Client: The target is a site-specific integrase from Acinetobacter baumannii, possibly just one domain of it. Which site is this antibody Fv modelled against?

Target: MLDREILLKKWLDEYLLANKSNETIYTLKNSLNLFFEYTNLALEEIEASDIRTFIAYRAQNGVGVSPLKKNISAIRTFFHYLTKEKLI

Starting design: VH: QVQLVQSGAEVKKPGASVKVSCKAFGYTFGDRLMHWVRQAPGQGLEWVGWINLNSGETNYAQKFQGRVTMTRDTSISTAYMELSRLRSDDTAVYYCARNYGDYSNEIIWGQGTMVTVSS VL: DIQMTQSPSSVSASVGDRVTIACRASESIPFLVNWYQQRPGKAPQLLIYAADARPSGVPSRFSGSGSGTDFTLTINSLQPEDFATYYCQQRPDQPQTFGGGTKLEIK

In silico complex, binder last:
Amino acid sequence: MLDREILLKKWLDEYLLANKSNETIYTLKNSLNLFFEYTNLALEEIEASDIRTFIAYRAQNGVGVSPLKKNISAIRTFFHYLTKEKLI
Amino acid sequence: QVQLVQSGAEVKKPGASVKVSCKAFGYTFGDRLMHWVRQAPGQGLEWVGWINLNSGETNYAQKFQGRVTMTRDTSISTAYMELSRLRSDDTAVYYCARNYGDYSNEIIWGQGTMVTVSS
Amino acid sequence: DIQMTQSPSSVSASVGDRVTIACRASESIPFLVNWYQQRPGKAPQLLIYAADARPSGVPSRFSGSGSGTDFTLTINSLQPEDFATYYCQQRPDQPQTFGGGTKLEIK
């Protein structure tokens, strides 16, 4: 089973090394932490429908469109990274 | 079993106010939105607004801004919607709705409260 | 405000038919569109959320799809209990507007 927090840190470290702003890194980290609080599924078990279900839940709880788009983008980018790096 | 039970039907005159209640059973009242939606006879659904049951923060459709007040009493697991300066076109069934349980995208609805505004 | 234009306003169909109901948003929105079924004299019930997700207990003959401005609800192989009014709703922006409804009648 892949350690979600180790892989999240590895991914965020690449942004740090690419000299991205602290605000960018914080936004990515916060989005993924919110998602991981929502689900206990292993990374290899997570499907697009699980991401959509999480975003629907946040919308139902009053989160507006701009933060939701940031959540979507961060989560998709993380899973693209994992796939590209063959970590899943 | 989670249920939303609303107060009974009301008949009001134009210019009056009405306060509809929605009591939650079976789950912690908690940090969730309660939505209010109305439906005039023979018409479609119209979103009125929501209240955050924990914080008391509200968001109203512009059409109702200034006439609607949503409140809640966490001690009795009850949300309220009050509509003032009633007009005949406020005649509708008023529904409350919220998520079913923690982390659920399922939605439960109250049974509806008929509010009739007539001279 | 985002307007949801629902079509058709009514449709006549027979048991076993396939019916598609459309909902168009006045501007591009995320996938956060709900569909509701309402039987006469009853509260609405959630049928589809997030454009294509089916809640537990909703029959598989109901499906949703769409993105951007165009969203659809499809009912495969209509059953007698499916004759009701259907509404779409956009969730990502306030006010959370509904479509005008589609009444599905038995032919």

Consultant: A mostly helical surface, comprising target E37, Y38 and much of the stretch from R52 to I72. HC and LC mark the antibody's heavy and light chains, each numbered sequentially. All structures and outcomes here are computed predictions, untested by experiment.

Client: The first trial is HC N105R, in CDR-H3. How does it compare with its parent, the best design so far?

Consultant: It scores below the parent. HC N105 hydrogen bonds to the backbone of target T53 and Y57 and rests against A56 and Y57. With arginine, the complex has no reliable pose, so the new contacts are unknown. A short amide probably fits against this helix better than a long, charged side chain.

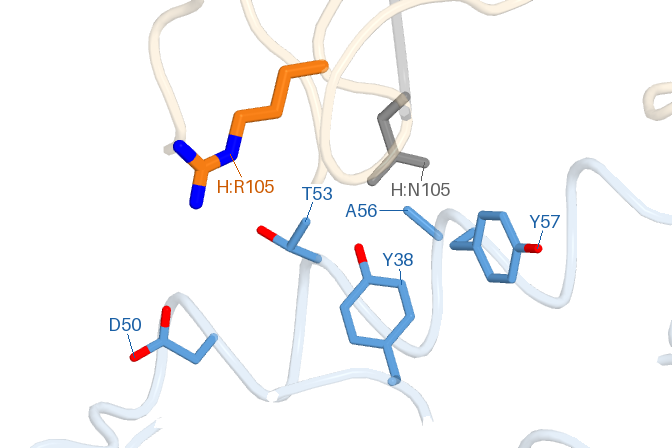
HC N105R near target Y38, T53, A56 and Y57, with the old side chain in gray, the new one in orange and target residues in blue. In every panel, a dashed line is a polar contact in that particular model; a bond that most other predictions lack is treated as absent in the text.

Client: What about leucine there, HC N105L?

Consultant: Predicted binding is reduced, and the pose is again uncertain. Leucine is close to asparagine in size, but its side chain cannot hydrogen bond to the target's backbone. Together, the two trials suggest that this position needs both compactness and polarity.

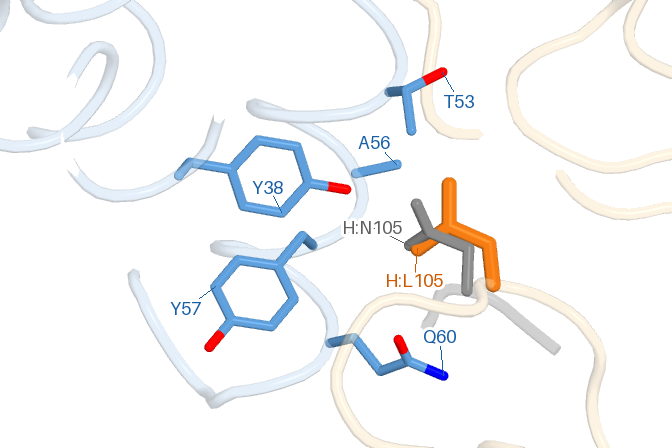
HC N105L with target Y38, T53, A56, Y57 and Q60.

Client: Further along that loop, what does HC I107N do?

Consultant: The modelled interaction gets weaker. HC I107 lies against target Q60, whereas the asparagine variant cannot be placed with confidence. Losing nonpolar surface may be the cause, but there are no dependable new contacts to judge by.

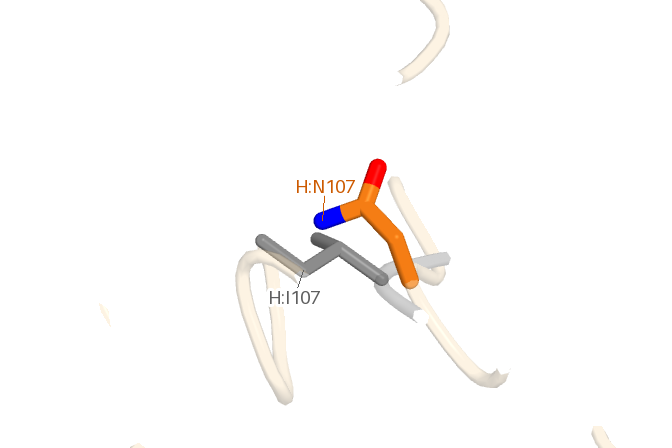
HC I107N, with the old binder laid onto the new pose and no target residue close enough to draw.

Client: And LC R91I, in CDR-L3?

Consultant: Predicted binding is much stronger, and this becomes the parent. The arginine hydrogen bonds to target Q60; isoleucine gives up that bond and packs against target A59. Meanwhile, HC H35 gains hydrogen bonds to both the side chain and backbone of Q60. I infer that a smaller, nonpolar residue suits the alanine's methyl group and lets Q60 settle against the heavy chain.

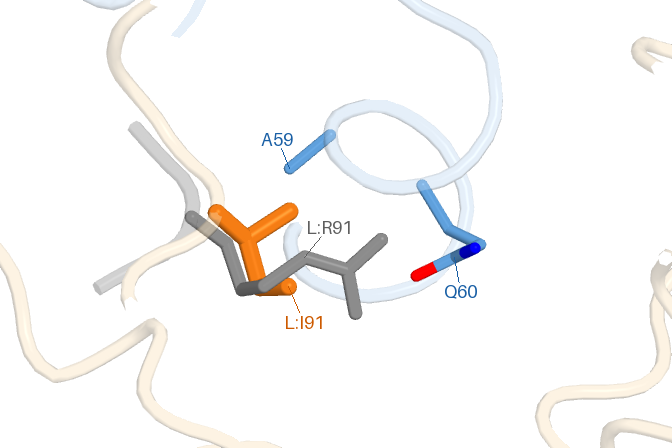
LC R91I beside target A59 and Q60.

Client: On that parent, how does HC I107W fare?

Consultant: The modelled interface deteriorates sharply. Isoleucine only grazes target Q60 in this parent, while tryptophan packs against it and forms a hydrogen bond. LC I91 also reaches Q60, but HC H35 loses its bond to that side chain. The bulky ring may disturb a better arrangement around the glutamine, despite adding contacts of its own.

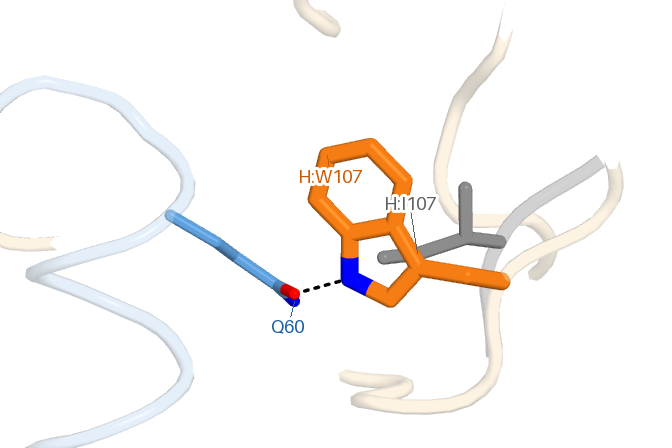
HC I107W beside target Q60.

Client: Back in CDR-L3, what happens with LC P92F?

Consultant: The modelled interface improves, so the mutation is carried forward. Proline contacts target V65, and phenylalanine reaches both V65 and K69. Its neighbours engage too: LC I91 meets target Q60, LC D93 meets V65, and LC Q96 hydrogen bonds to the backbone of target A59. LC Y49 loses contact with target A56, and LC A50 loses its backbone bond to target R52. A larger hydrophobic group, or release from proline's backbone constraint, plausibly seats the loop better.

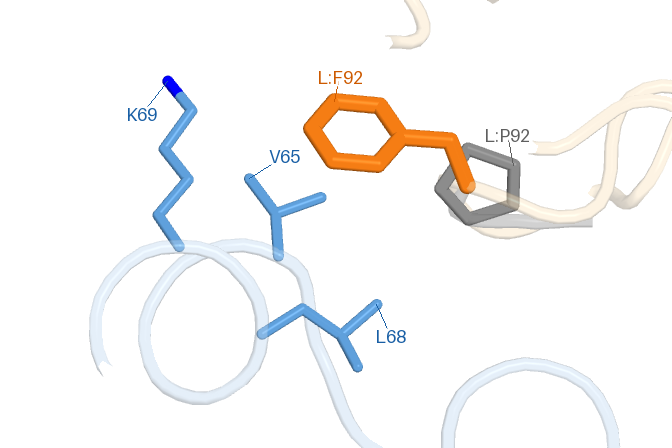
LC P92F with target V65, L68 and K69.

Client: What comes of HC G101Y, in CDR-H3?

Consultant: Predicted binding is essentially unchanged, and the parent stays. Glycine just brushes target Y57, and tyrosine finds no lasting contact, so the added ring appears to go unused.

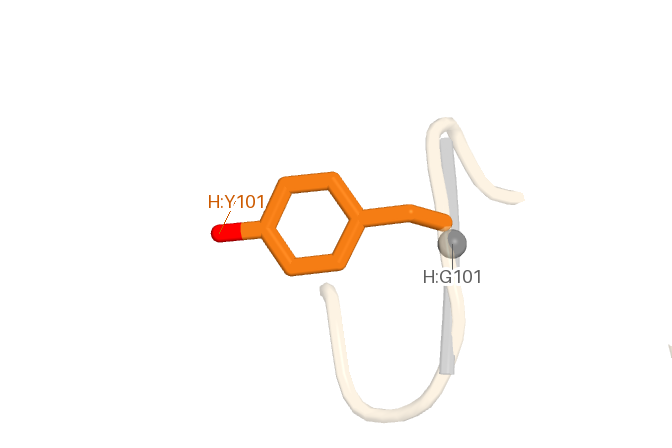
HC G101Y, with no target residue near enough to draw.

Client: How does LC I91N compare?

Consultant: It scores below the parent. Isoleucine's packing against target A59 and Q60 gives way to a hydrogen bond with Q60. Both arginine and asparagine make such a bond here and both trail isoleucine, which suggests that nonpolar packing is worth more at this position.

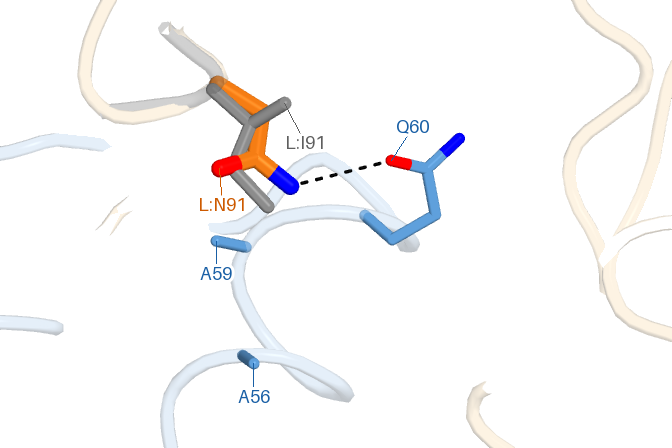
LC I91N with target A56, A59 and Q60.

Client: What about HC N99Q/LC F92H, changing both CDR3 loops?

Consultant: Predicted binding is weaker. HC N99 only skims target Y57, Q60 and N61; the longer glutamine packs against the first two and hydrogen bonds to N61. LC H92 keeps phenylalanine's contact with target V65 but loses K69. Elsewhere, HC Y103 reaches target E37 and LC N34 bonds to Q60, while the backbone-mediated bonds from HC Y103 to Y57 and from LC Q96 to target A59 disappear. The more polar histidine may suit the valine less well, but neither mutation is tested alone.

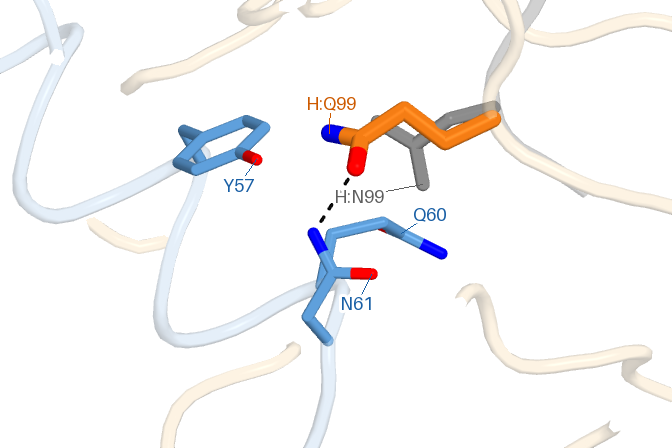
HC N99Q with target Y57, Q60 and N61.

Client: And HC D102W/LC D93E, in the same two loops?

Consultant: That pair scores far below the parent. HC D102 lightly touches target Y57, while tryptophan has no stable target contact. LC D93 sits against target V65, which glutamate hardly reaches. These small contact changes don't explain so large a drop.

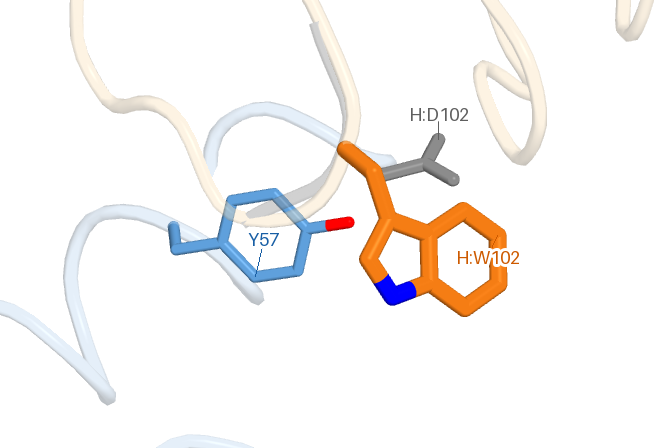
HC D102W near target Y57.

Client: What does HC I107L give?

Consultant: It scores about level with the parent, so isoleucine stays. Both side chains pack against target Q60, and the variant adds a hydrogen bond from LC N34 to Q60. Given the asparagine and tryptophan results, a medium-sized aliphatic residue seems to suit this spot.

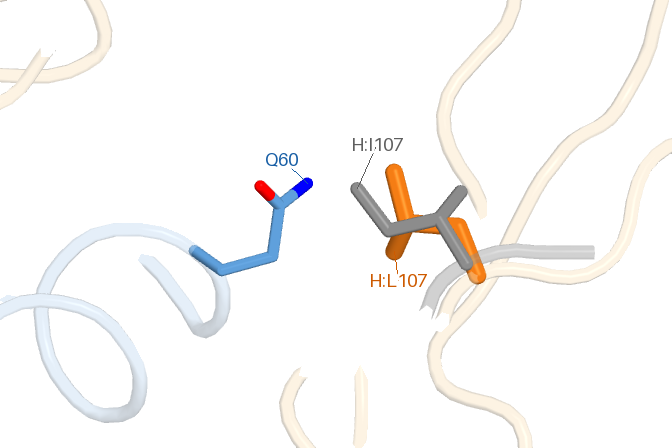
HC I107L beside target Q60.

Client: How about LC V33L, in CDR-L1?

Consultant: The modelled interaction is about as strong as before, and the mutation is not kept. Neither residue makes a persistent contact with the target, which fits a neutral result for this conservative swap.

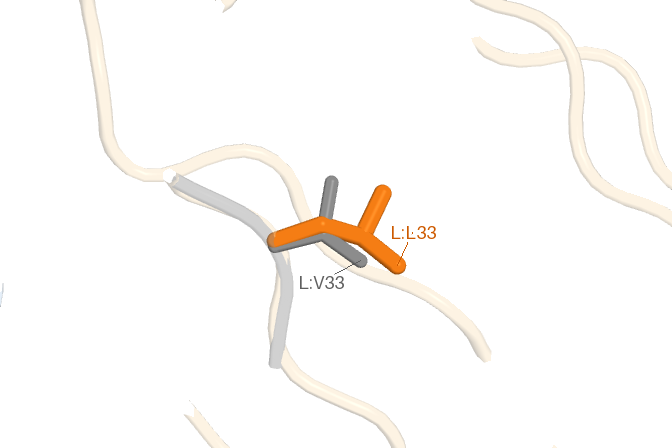
LC V33L, with no target residue within drawing range.

Client: What happens with HC Y103I/LC A50F, in CDR-H3 and CDR-L2?

Consultant: Predicted binding is greatly reduced. In the parent, HC Y103 meets target Y38 and Y57 through packing and backbone hydrogen bonds, and LC A50 lies against target R52. The variant has no trustworthy pose. Phenylalanine might crowd R52, or the branched isoleucine might distort CDR-H3; this trial cannot separate the two.

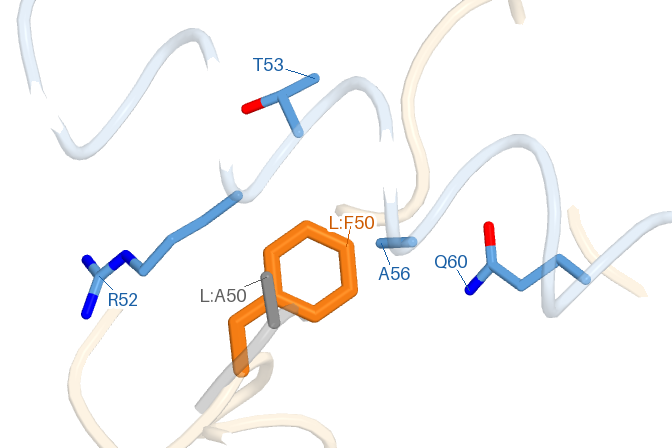
LC A50F with target R52, T53, A56 and Q60.

Client: And HC L33V/LC P30L, in the two CDR1 loops?

Consultant: Predicted binding is improved, and both mutations join the parent. HC V33 keeps leucine's packing against target N61 and adds a hydrogen bond to it through its own backbone. LC L30 grazes target I72, where proline has no steady contact. HC Y103 also gains target E37 and LC N34 bonds to target Q60, though HC N105 loses its bond to the backbone of target Y57. The shorter valine may let its loop approach N61, but the credit belongs to the pair.

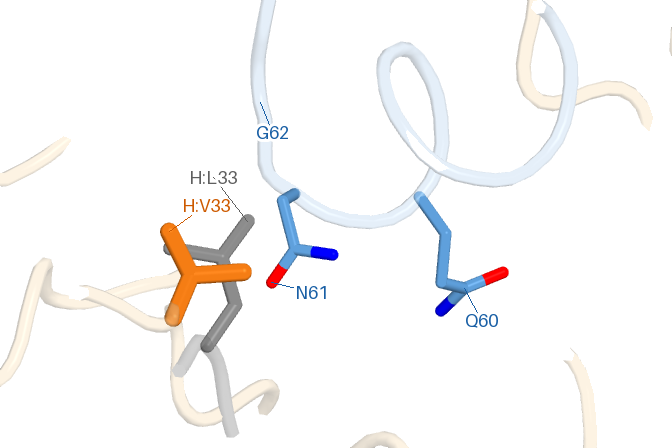
HC L33V with target Q60, N61 and G62.

Client: From there, what does LC F92L do?

Consultant: Predicted binding is about the same, so phenylalanine remains. In this parent its packing is with target V65 alone, and leucine preserves that, while LC F31 gains contact with target I72. An aromatic ring appears unnecessary for covering the valine.

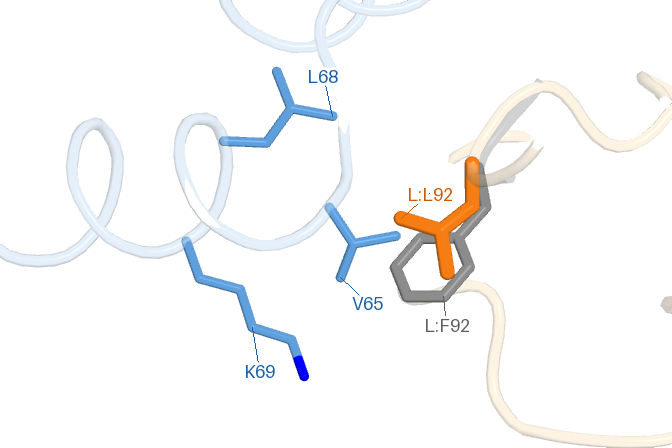
LC F92L with target V65, L68 and K69.

Client: How does HC Y103R fare?

Consultant: It scores on a par with the parent and is not adopted. Tyrosine lies against target E37, Y38 and Y57. Arginine keeps the Y38 packing, hydrogen bonds to the backbone of E37, and bonds to Y38 through its own backbone. Those bonds may offset the lost packing, or that packing may matter little.

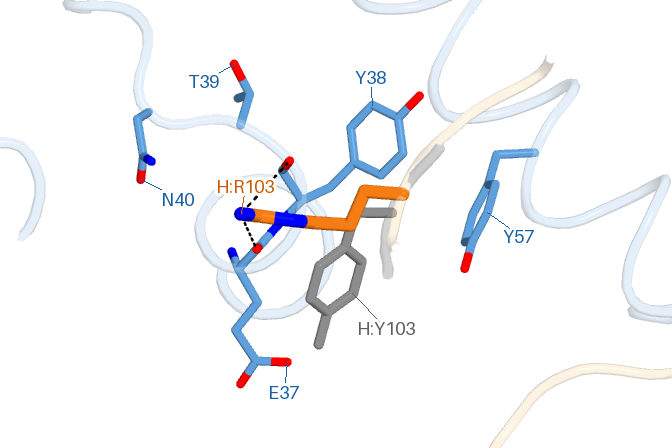
HC Y103R with target E37, Y38, T39, N40 and Y57.

Client: What about LC F92M?

Consultant: The modelled interface holds steady, and the parent is retained. Methionine covers target V65 as phenylalanine does, further suggesting that several sizeable hydrophobic side chains can serve here.

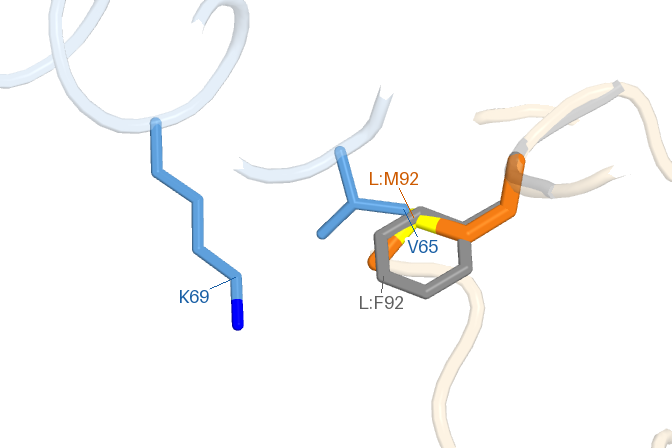
LC F92M beside target V65 and K69.

Client: And HC Y103G, which removes that side chain altogether?

Consultant: Predicted binding is effectively unchanged, so tyrosine stays. Its packing against target E37, Y38 and Y57 vanishes, but the glycine backbone hydrogen bonds to Y38, and HC N105 regains its bond to the Y57 backbone. The ring therefore looks dispensable. That casts suspicion on LC A50F in the earlier pair, although the parent differs and HC Y103I is never tested alone.

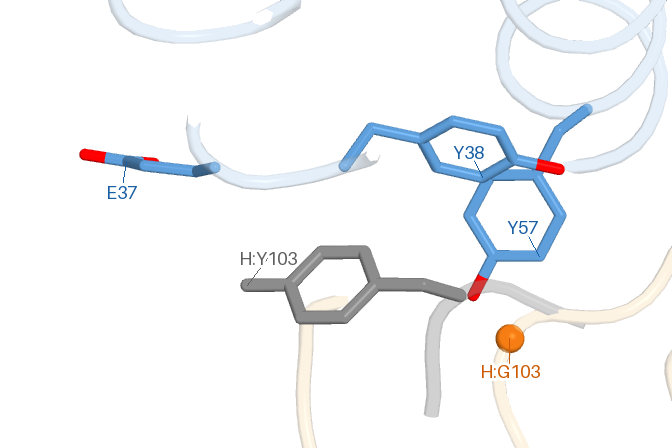
HC Y103G with target E37, Y38 and Y57.

Client: Which design is best overall?

Consultant: The one carrying HC L33V and LC P30L/R91I/P92F. It scores far above the start, and its interface is predicted with confidence.

Final design: VH: QVQLVQSGAEVKKPGASVKVSCKAFGYTFGDRVMHWVRQAPGQGLEWVGWINLNSGETNYAQKFQGRVTMTRDTSISTAYMELSRLRSDDTAVYYCARNYGDYSNEIIWGQGTMVTVSS VL: DIQMTQSPSSVSASVGDRVTIACRASESILFLVNWYQQRPGKAPQLLIYAADARPSGVPSRFSGSGSGTDFTLTINSLQPEDFATYYCQQIFDQPQTFGGGTKLEIK

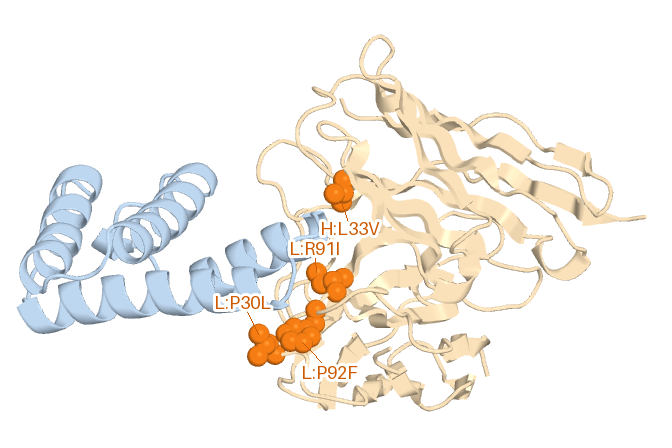
The whole final complex, with the target in pale blue, the binder in pale orange and side chains that differ from the start as orange spheres.

Client: So what does this target want from a binder?

Consultant: The predictions favor medium-sized aliphatic side chains around target A59 and Q60: isoleucine at LC 91, and isoleucine or leucine at HC 107, with HC H35 and LC N34 supplying the hydrogen bonds to Q60. They also favor phenylalanine, leucine or methionine at LC 92 over target V65, and a compact, polar asparagine at HC 105 bonding to target Y38 and the T53 backbone. HC V33, against target N61, is favored together with LC L30.

LC F31 and L32 cover target I55, and LC D52 forms a salt bridge with target R52, though no trial varies them. HC 101, HC 103 and LC 33 tolerate the single mutations tried.

The predictions argue against arginine or asparagine at LC 91, asparagine or tryptophan at HC 107, arginine or leucine at HC 105 and, less certainly, bulk at LC 50. They favor a good fit around Q60 over simply offering it another hydrogen bond partner.